User: I'm looking at a DUF2384 domain-containing protein from a Gammaproteobacteria bacterium and a 70-residue minibinder posed against it. What makes the site chemically awkward?

Expert: It mixes oily patches with closely spaced acids and arginines. A binder has to cover the oily parts while meeting each charge with an opposite or neutral partner, and a charge suited to one target residue may sit too near another.

User: These are the sequences I'm starting from.
Target: MSASLQNQVEITRHIMRVLDEWELPGKEIIKLLELPNKVRLRNLDRFRDGEAFPESQTTLERIEHIAGIADALRTSFPRNAHMGILWMHTPHRRFQNQPPLSILSEQGLNGLRMVRSELDCAFSWSESLSNYK
Starting binder, the first baseline: SGEERERLERTPREERKLYPIIEGFRRQEQELRENPPTSLDELRESILTRIEIRKGIEEAQEEFLRKINQ

Folding the sequences together gives this model.
């Protein structure tokens, strides 16, 4: 239990760091993670400072994609992390001339999958295989 | 100058030490991609492993920077 709570806090702090690096506004963070209605904008500082996210399968699935996108950005822009953040803010033709961050804000989990698929060939291939039946 | 030459030679020398360490972490990331999580517990473990990989890469990069700035 104590180790499990420690892990949840570690995950929470990591994800808040990633989303803050992307400069995602607090309202968009709450929306993207599907945090419960009781979570208010002012509560986000607690997540930066040692409180764990309310646990849900939906939130953890979104967190896994966020962590995967962060790693794929580092792989795609290995010498300059600023270029990865810029990529997230820059309109792309594949996203109808919208930035990837706008796709996350508008499409939630589907947006996370779309952005991750663009950055990560292995993930994109895995998504294609799971759709064949 | 000799000091300038040492600085020019130090950076590539330290890069050669850094690269295998980063590649080791990249292989761990590849294993995560090849073994997608299938349960809530596996989701948590995969995220924690990514955190540890990121910490390891950051620590190696920080050590590299310290050495080339000596």
């Amino acid at each position: 239990m104590s180790a499990s709570l420690q892990n949840q806090v570690e995950i929470t702090r990591h994800i808040m760091r990633v989303l803050d690096e992307w400069e995602l506004p607090g309202k968009e963070i709450i929306k993207l993670l599907e945090l419960p209605n009781k979570v208010r904008l002012r509560n986000l500082d607690r997540f930066r400072d040692g409180e764990a996210f309310p646990e849900s399968q939906t939130t953890l699935e979104r967190i896994e994609h966020i962590a995967g996108i962060a790693d794929a950005l580092r792989t795609s822009f290995p010498r300059n992390a600023h270029m990865g953040i810029l990529w997230m803010h820059t309109p792309h033709r594949r996203f109808q001339n919208q930035p990837p961050l706008s796709i996350l804000s508008e499409q939630g989990l589907n947006g996370l999958r779309m952005v991750r698929s663009e950055l990560d060939c292995a993930f994109s291939w895995s998504e294609s295989l799971s759709n064949y039946k | 100058s000799g000091e300038e030459r040492e600085r020019l030679e130090r950076t590539p020398r330290e890069e050669r030490k850094l690269y295998p360490i980063i590649e080791g972490f990249r292989r761990q990331e590849q294993e995560l991609r090849e073994n997608p999580p299938t349960s809530l517990d596996e989701l948590r473990e995969s995220i924690l492993t990514r955190i540890e990989i990121r910490k390891g890469i950051e620590e190696a990069q920080e050590e590299f920077l310290r050495k080339i700035n000596q």
Each candidate is compared with the best design so far. Where do the answers come from?

Expert: From computation only: a model judges predicted interfaces, so the structures and the shifts in binding are both calculated, not measured. The binder has two helices joined by a loop, and helix 2 lies across target residues from N7 to R74.

User: Start in the middle of helix 2. Estimate whether I51V improves, impairs, or maintains binding.

Expert: It likely impairs binding, so the baseline stays. I51 packs against target E10, I11 and H14. V51 still reaches E10 and H14 but loses I11, the oily member of the trio. Valine is one carbon shorter, which probably leaves that contact underfilled.

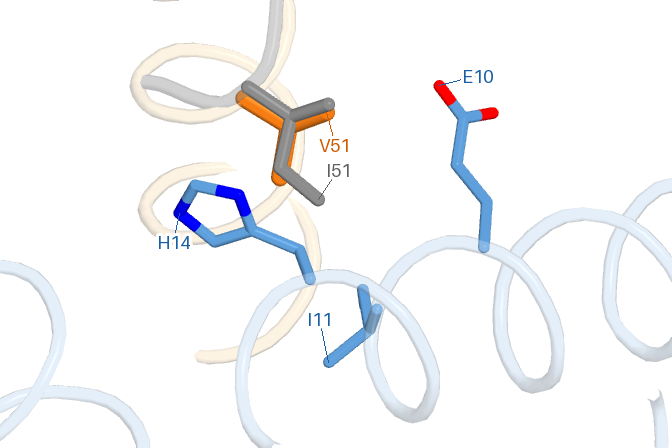
Close-up of I51V, with the old side chain gray, the new one orange, and target residues E10, I11 and H14 blue. The close-ups each come from a single predicted structure, whose polar contacts are dashed; the text follows the consensus of the predictions, so the two can differ.

User: Is it true, as my colleague thinks, that the L48Y variant of the binder is predicted to bind the target more poorly than the baseline?

Expert: Yes, your colleague is probably right, and the expected loss is large. The baseline is kept. L48, on helix 2, packs on target N7 and I11. With tyrosine there, the model can't place the interface with confidence, so there are no new contacts to read. A bulkier side chain with a polar tip may simply not suit a spot that leucine fills.

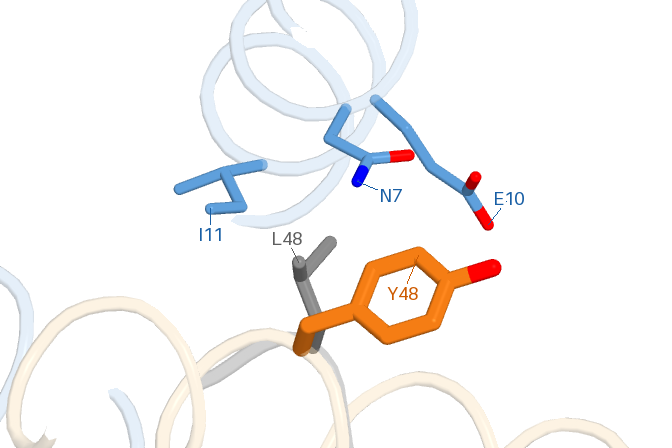
Close-up of L48Y, with target residues N7, E10 and I11.

User: Predict the direction in which E58K shifts affinity for the target.

Expert: Downward; affinity likely drops, and the baseline is unchanged. E58, further along helix 2, forms a salt bridge with target R17. Lysine reverses the charge, so attraction to that arginine would become repulsion, which is the probable reason. The variant's own pose is uncertain, so its contacts can't be described.

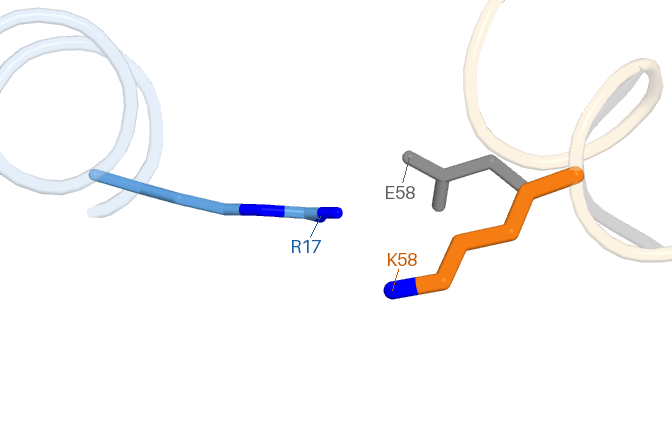
Close-up of E58K, with the variant laid onto the earlier design's pose and target residue R17 drawn.

User: How's binding affected by R54H, also on helix 2?

Expert: Positively, and by a large predicted margin, so H54 is carried into the new baseline. R54 packs on target H14 and pairs with E21, but lies close to R17, another positive charge. H54 gives up the E21 pairing; it packs on H14, A70 and R74 and hydrogen-bonds to D71 and R74. Histidine probably suits the spot because it offers a flat ring and polar atoms without arginine's full charge. Nearby, binder E15 also gains a salt bridge with target R79.

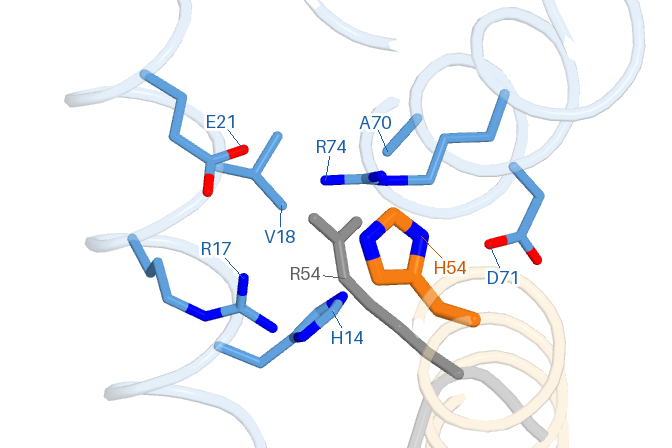
Close-up of R54H, with target residues H14, R17, V18, E21, A70, D71 and R74.

User: Now near the end of helix 2. Estimate whether F64L improves, impairs, or maintains binding.

Expert: It likely impairs binding, severely, and the H54 baseline stays. F64 packs on target R79, while L64 has no lasting contact with the target. Binder Y19 also loses its packing on P78 and R79, and Q61 loses a hydrogen bond to the backbone of R74. An aromatic ring can lie against an arginine in a way leucine can't, which may be why the phenylalanine matters.

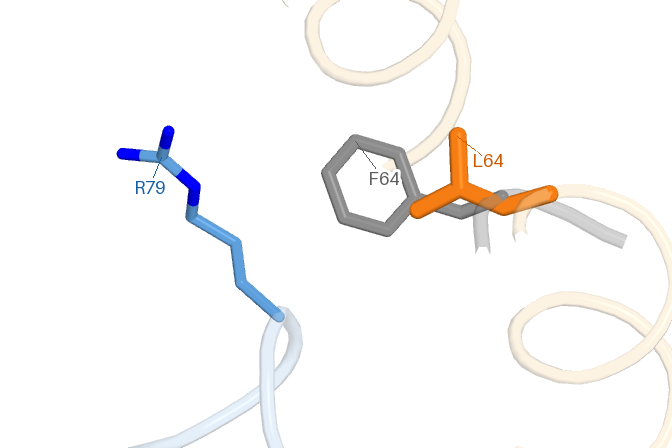
Close-up of F64L, with target residue R79.

User: Is it true, as my colleague thinks, that the Y19F variant is predicted to bind more poorly than the baseline?

Expert: No, predicted binding is comparable, so the baseline doesn't change. Y19 is on helix 1 and packs on target P78 and R79; F19 does the same. The two differ only by a hydroxyl, which apparently contributes little here.

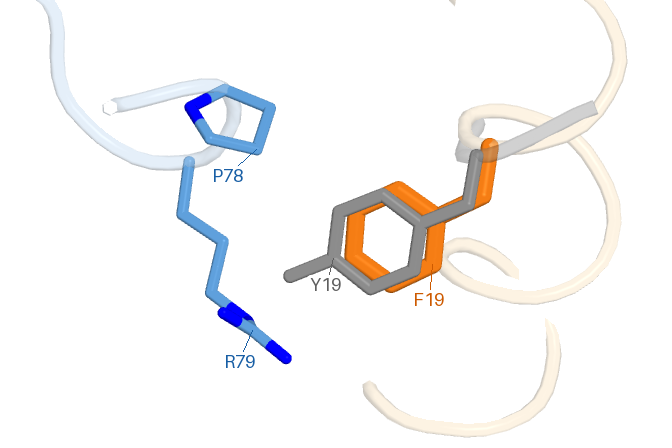
Close-up of Y19F, with target residues P78 and R79.

User: Predict the direction in which R44E + I51L + H54R, all on helix 2, shifts affinity.

Expert: Downward; a large drop is expected, and the baseline holds. In the baseline, R44 forms a salt bridge with target E55, I51 packs on I11 and H14, and H54 makes its contacts with H14, A70, D71 and R74. None of the three replacements has a confident placement. R44E would set an acid facing E55, a plausible source of repulsion, but the candidate can't say how much each substitution contributes.

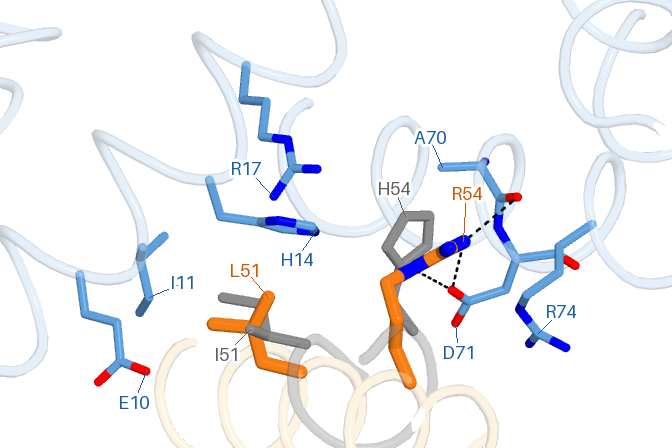
Close-up of H54R and I51L, with target residues E10, I11, H14, R17, A70, D71 and R74.

User: How's binding affected by E45G?

Expert: It isn't, really, according to the prediction, and the baseline stays. E45 is on helix 2 but only grazes target N7, and G45 makes no stable contact. Losing so slight a touch probably costs little at the interface.

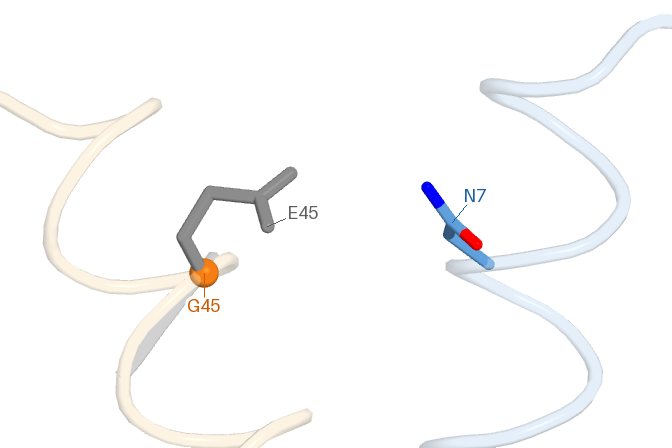
Close-up of E45G, with target residue N7.

User: Estimate whether Y19E + R33F + R50A improves, impairs, or maintains binding.

Expert: It likely improves binding, so all three join H54 in the new baseline. On helix 1, Y19 gives up its packing on P78 and R79, and E19 has no steady contact. R33 pairs with target D120 and packs on A122; F33 packs on D120, A122, F123 and S126. On helix 2, R50 pairs with E64, packs on A67 and G68, and sits near the like-charged R116; A50 makes only faint contact with A67 and D71. Binder E29 now forms a salt bridge with R116. Having one less positive charge beside R116 may help, but the three arrive together, so none earns the credit alone.

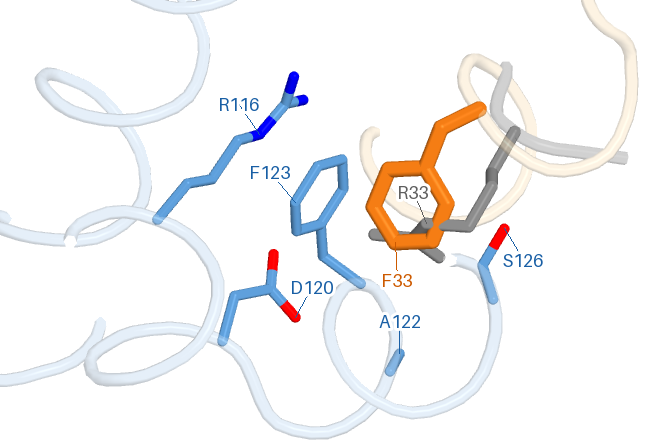
Close-up of R33F, with target residues R116, D120, A122, F123 and S126.

User: Is it true, as my colleague thinks, that the E23D + F33A + A50L variant is predicted to bind more poorly than this baseline?

Expert: No, predicted binding is comparable, and the baseline stays. Position 23 touches nothing on the target before or after. A33 keeps packing on A122 and F123, and its backbone hydrogen-bonds to S126. L50 packs on E64, A67 and G68, where A50 makes little contact. Meanwhile E29 trades its salt bridge with R116 for contacts with T75. L50's added packing may offset what F33 gives up, though the candidate can't separate them.

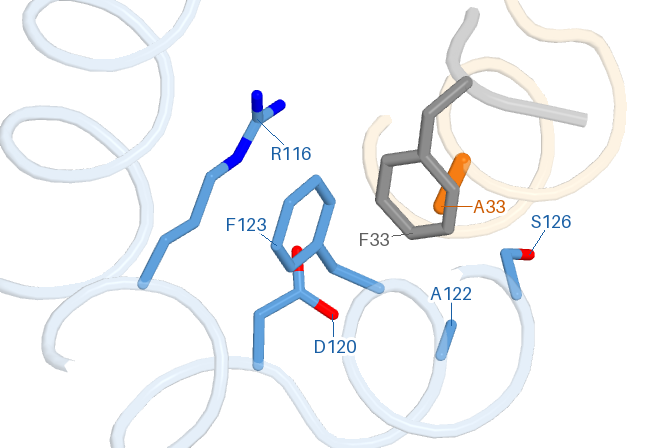
Close-up of F33A, with target residues R116, D120, A122, F123 and S126.

User: Predict the direction in which E29Y, on helix 1, shifts affinity.

Expert: Downward; affinity likely drops, and the baseline is kept. E29 packs on target D71 despite the like charge and forms a salt bridge with R116. Y29 packs on G68 and D71 and only hydrogen-bonds to R116. F33 also loses D120 and S126, and I57 loses D71. The missing salt bridge is a tempting explanation, but the previous candidate lost it too without a predicted penalty. The contacts leave the cause open.

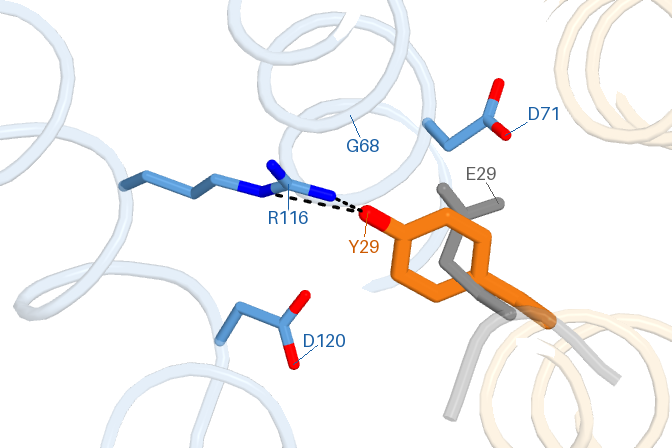
Close-up of E29Y, with target residues G68, D71, R116 and D120.

User: How's binding affected by F33M?

Expert: It isn't, really, as far as the model can tell, so F33 stays. M33 keeps A122 and F123 but loses D120 and S126, and E29's salt bridge with R116 goes as well. Methionine is also oily, which may be enough at this position.

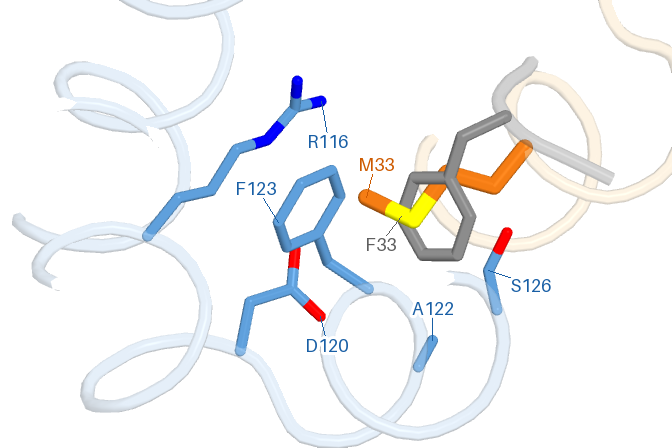
Close-up of F33M, with target residues R116, D120, A122, F123 and S126.

User: Estimate whether F33A + L40E + E59R improves, impairs, or maintains binding.

Expert: It likely maintains binding, and the baseline stays. A33 again packs on A122 and F123, with a backbone hydrogen bond to S126. L40, on helix 2, packs on target Q57 and L60; E40 keeps L60 but comes close to the like-charged E55. Position 59 makes no steady contact either way. E29 loses R116 but hydrogen-bonds to T75 and to the backbone of A72. Gains and losses may be cancelling, so this doesn't show that L40E is harmless by itself.

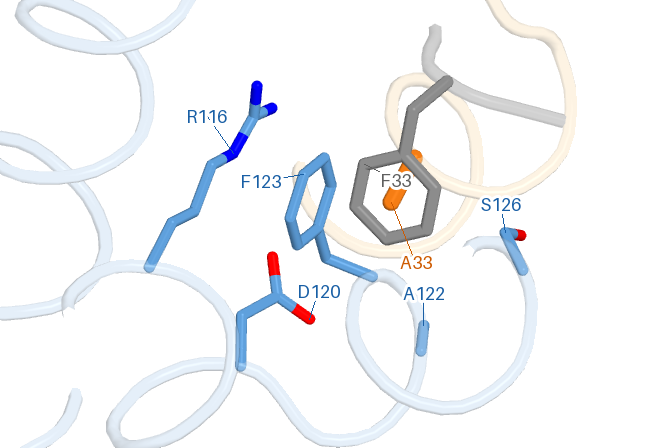
Close-up of F33A from this candidate, with target residues R116, D120, A122, F123 and S126.

User: Is it true, as my colleague thinks, that the H54T variant is predicted to bind more poorly than the baseline?

Expert: Yes, your colleague is probably right, and by a wide margin, so H54 stays. T54 still packs on H14 and hydrogen-bonds to D71, but loses A70 and R74. Threonine is polar yet small and has no ring, so it probably can't cover the same surface.

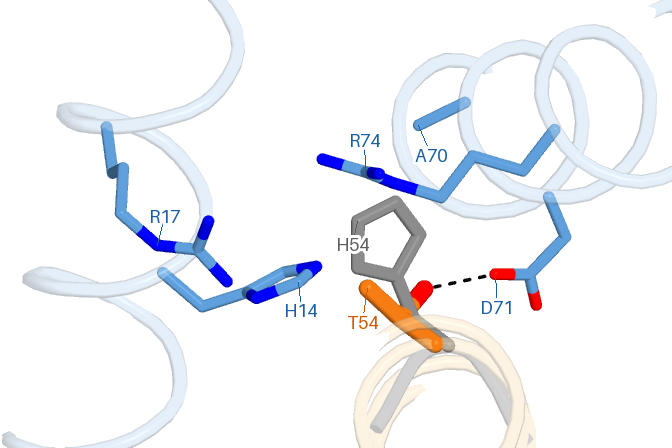
Close-up of H54T, with target residues H14, R17, A70, D71 and R74.

User: Predict the direction in which F33E + H54R + E58D shifts affinity.

Expert: Downward; a large drop is expected, and the baseline remains. It has F33 packed around D120 and A122, H54 in its usual contacts, and E58 paired with R17 and R74. None of the replacements can be placed confidently. E33 would bring a negative charge towards D120, a possible cause of trouble, but the effects of the three can't be separated.

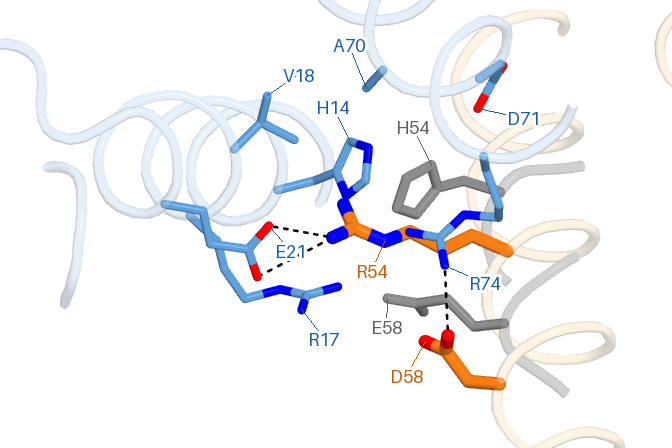
Close-up of H54R and E58D, with target residues H14, R17, V18, E21, A70, D71 and R74.

User: How's binding affected by F33Y?

Expert: It isn't, really, by the model's estimate, so the baseline stands. Y33 keeps all of F33's packing and adds hydrogen bonds to D120 and to the backbone of F123, while H54 loses its hydrogen bond to R74. That loss may offset the gain.

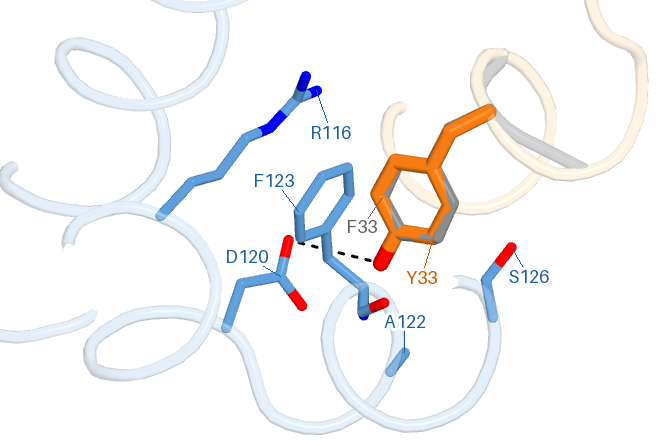
Close-up of F33Y, with target residues R116, D120, A122, F123 and S126.

User: So which design ends up on top?

Expert: The start plus R54H, Y19E, R33F and R50A, predicted to bind far more strongly than the starting binder.
Best design: SGEERERLERTPREERKLEPIIEGFRRQEQELFENPPTSLDELRESILTAIEIHKGIEEAQEEFLRKINQ

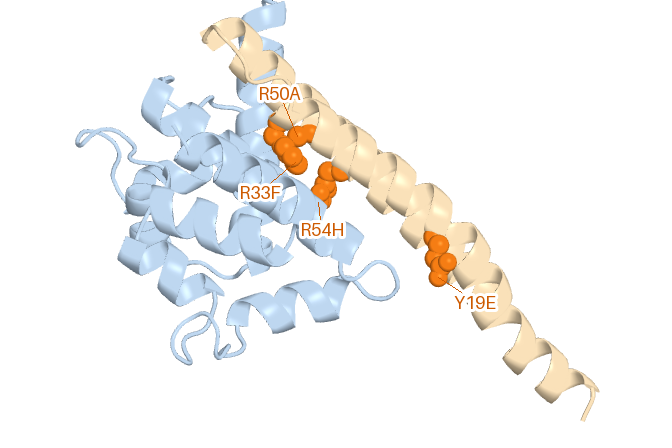
The whole final complex, with the target pale blue, the binder pale orange, and side chains that differ from the start shown as orange spheres.

User: What does this target want from a binder?

Expert: The predictions favor an oily face on helix 2, where L43, I47, L48 and I51 cover the target around I11, L60 and I63. Keep leucine at 48 and isoleucine at 51: tyrosine at 48 and valine at 51 are both predicted to hurt.

Position 54 is the most sharply defined. It favors histidine, which packs and hydrogen-bonds between H14 and R74; threonine falls well short, as does the original arginine. Position 64 wants an aromatic ring against R79, not leucine.

Charges should oppose their neighbors. An acid at 58 suits R17 and R74, and lysine there is predicted to weaken binding. Glutamate is favored over tyrosine at 29, though the reason is unclear. R44 facing E55 and K55 facing E10 look sensible, but neither has been tested alone.

Position 33 is forgiving: phenylalanine, methionine and tyrosine come out about equal, and alanine is tolerated in combinations. Glutamate there appears only in a poor combination, so it's a caution, not a proven fault. The benefit of Y19E, R33F and R50A belongs to the set.

Above all, avoid shortening or enlarging the side chains that cover I11, and avoid placing like charges face to face.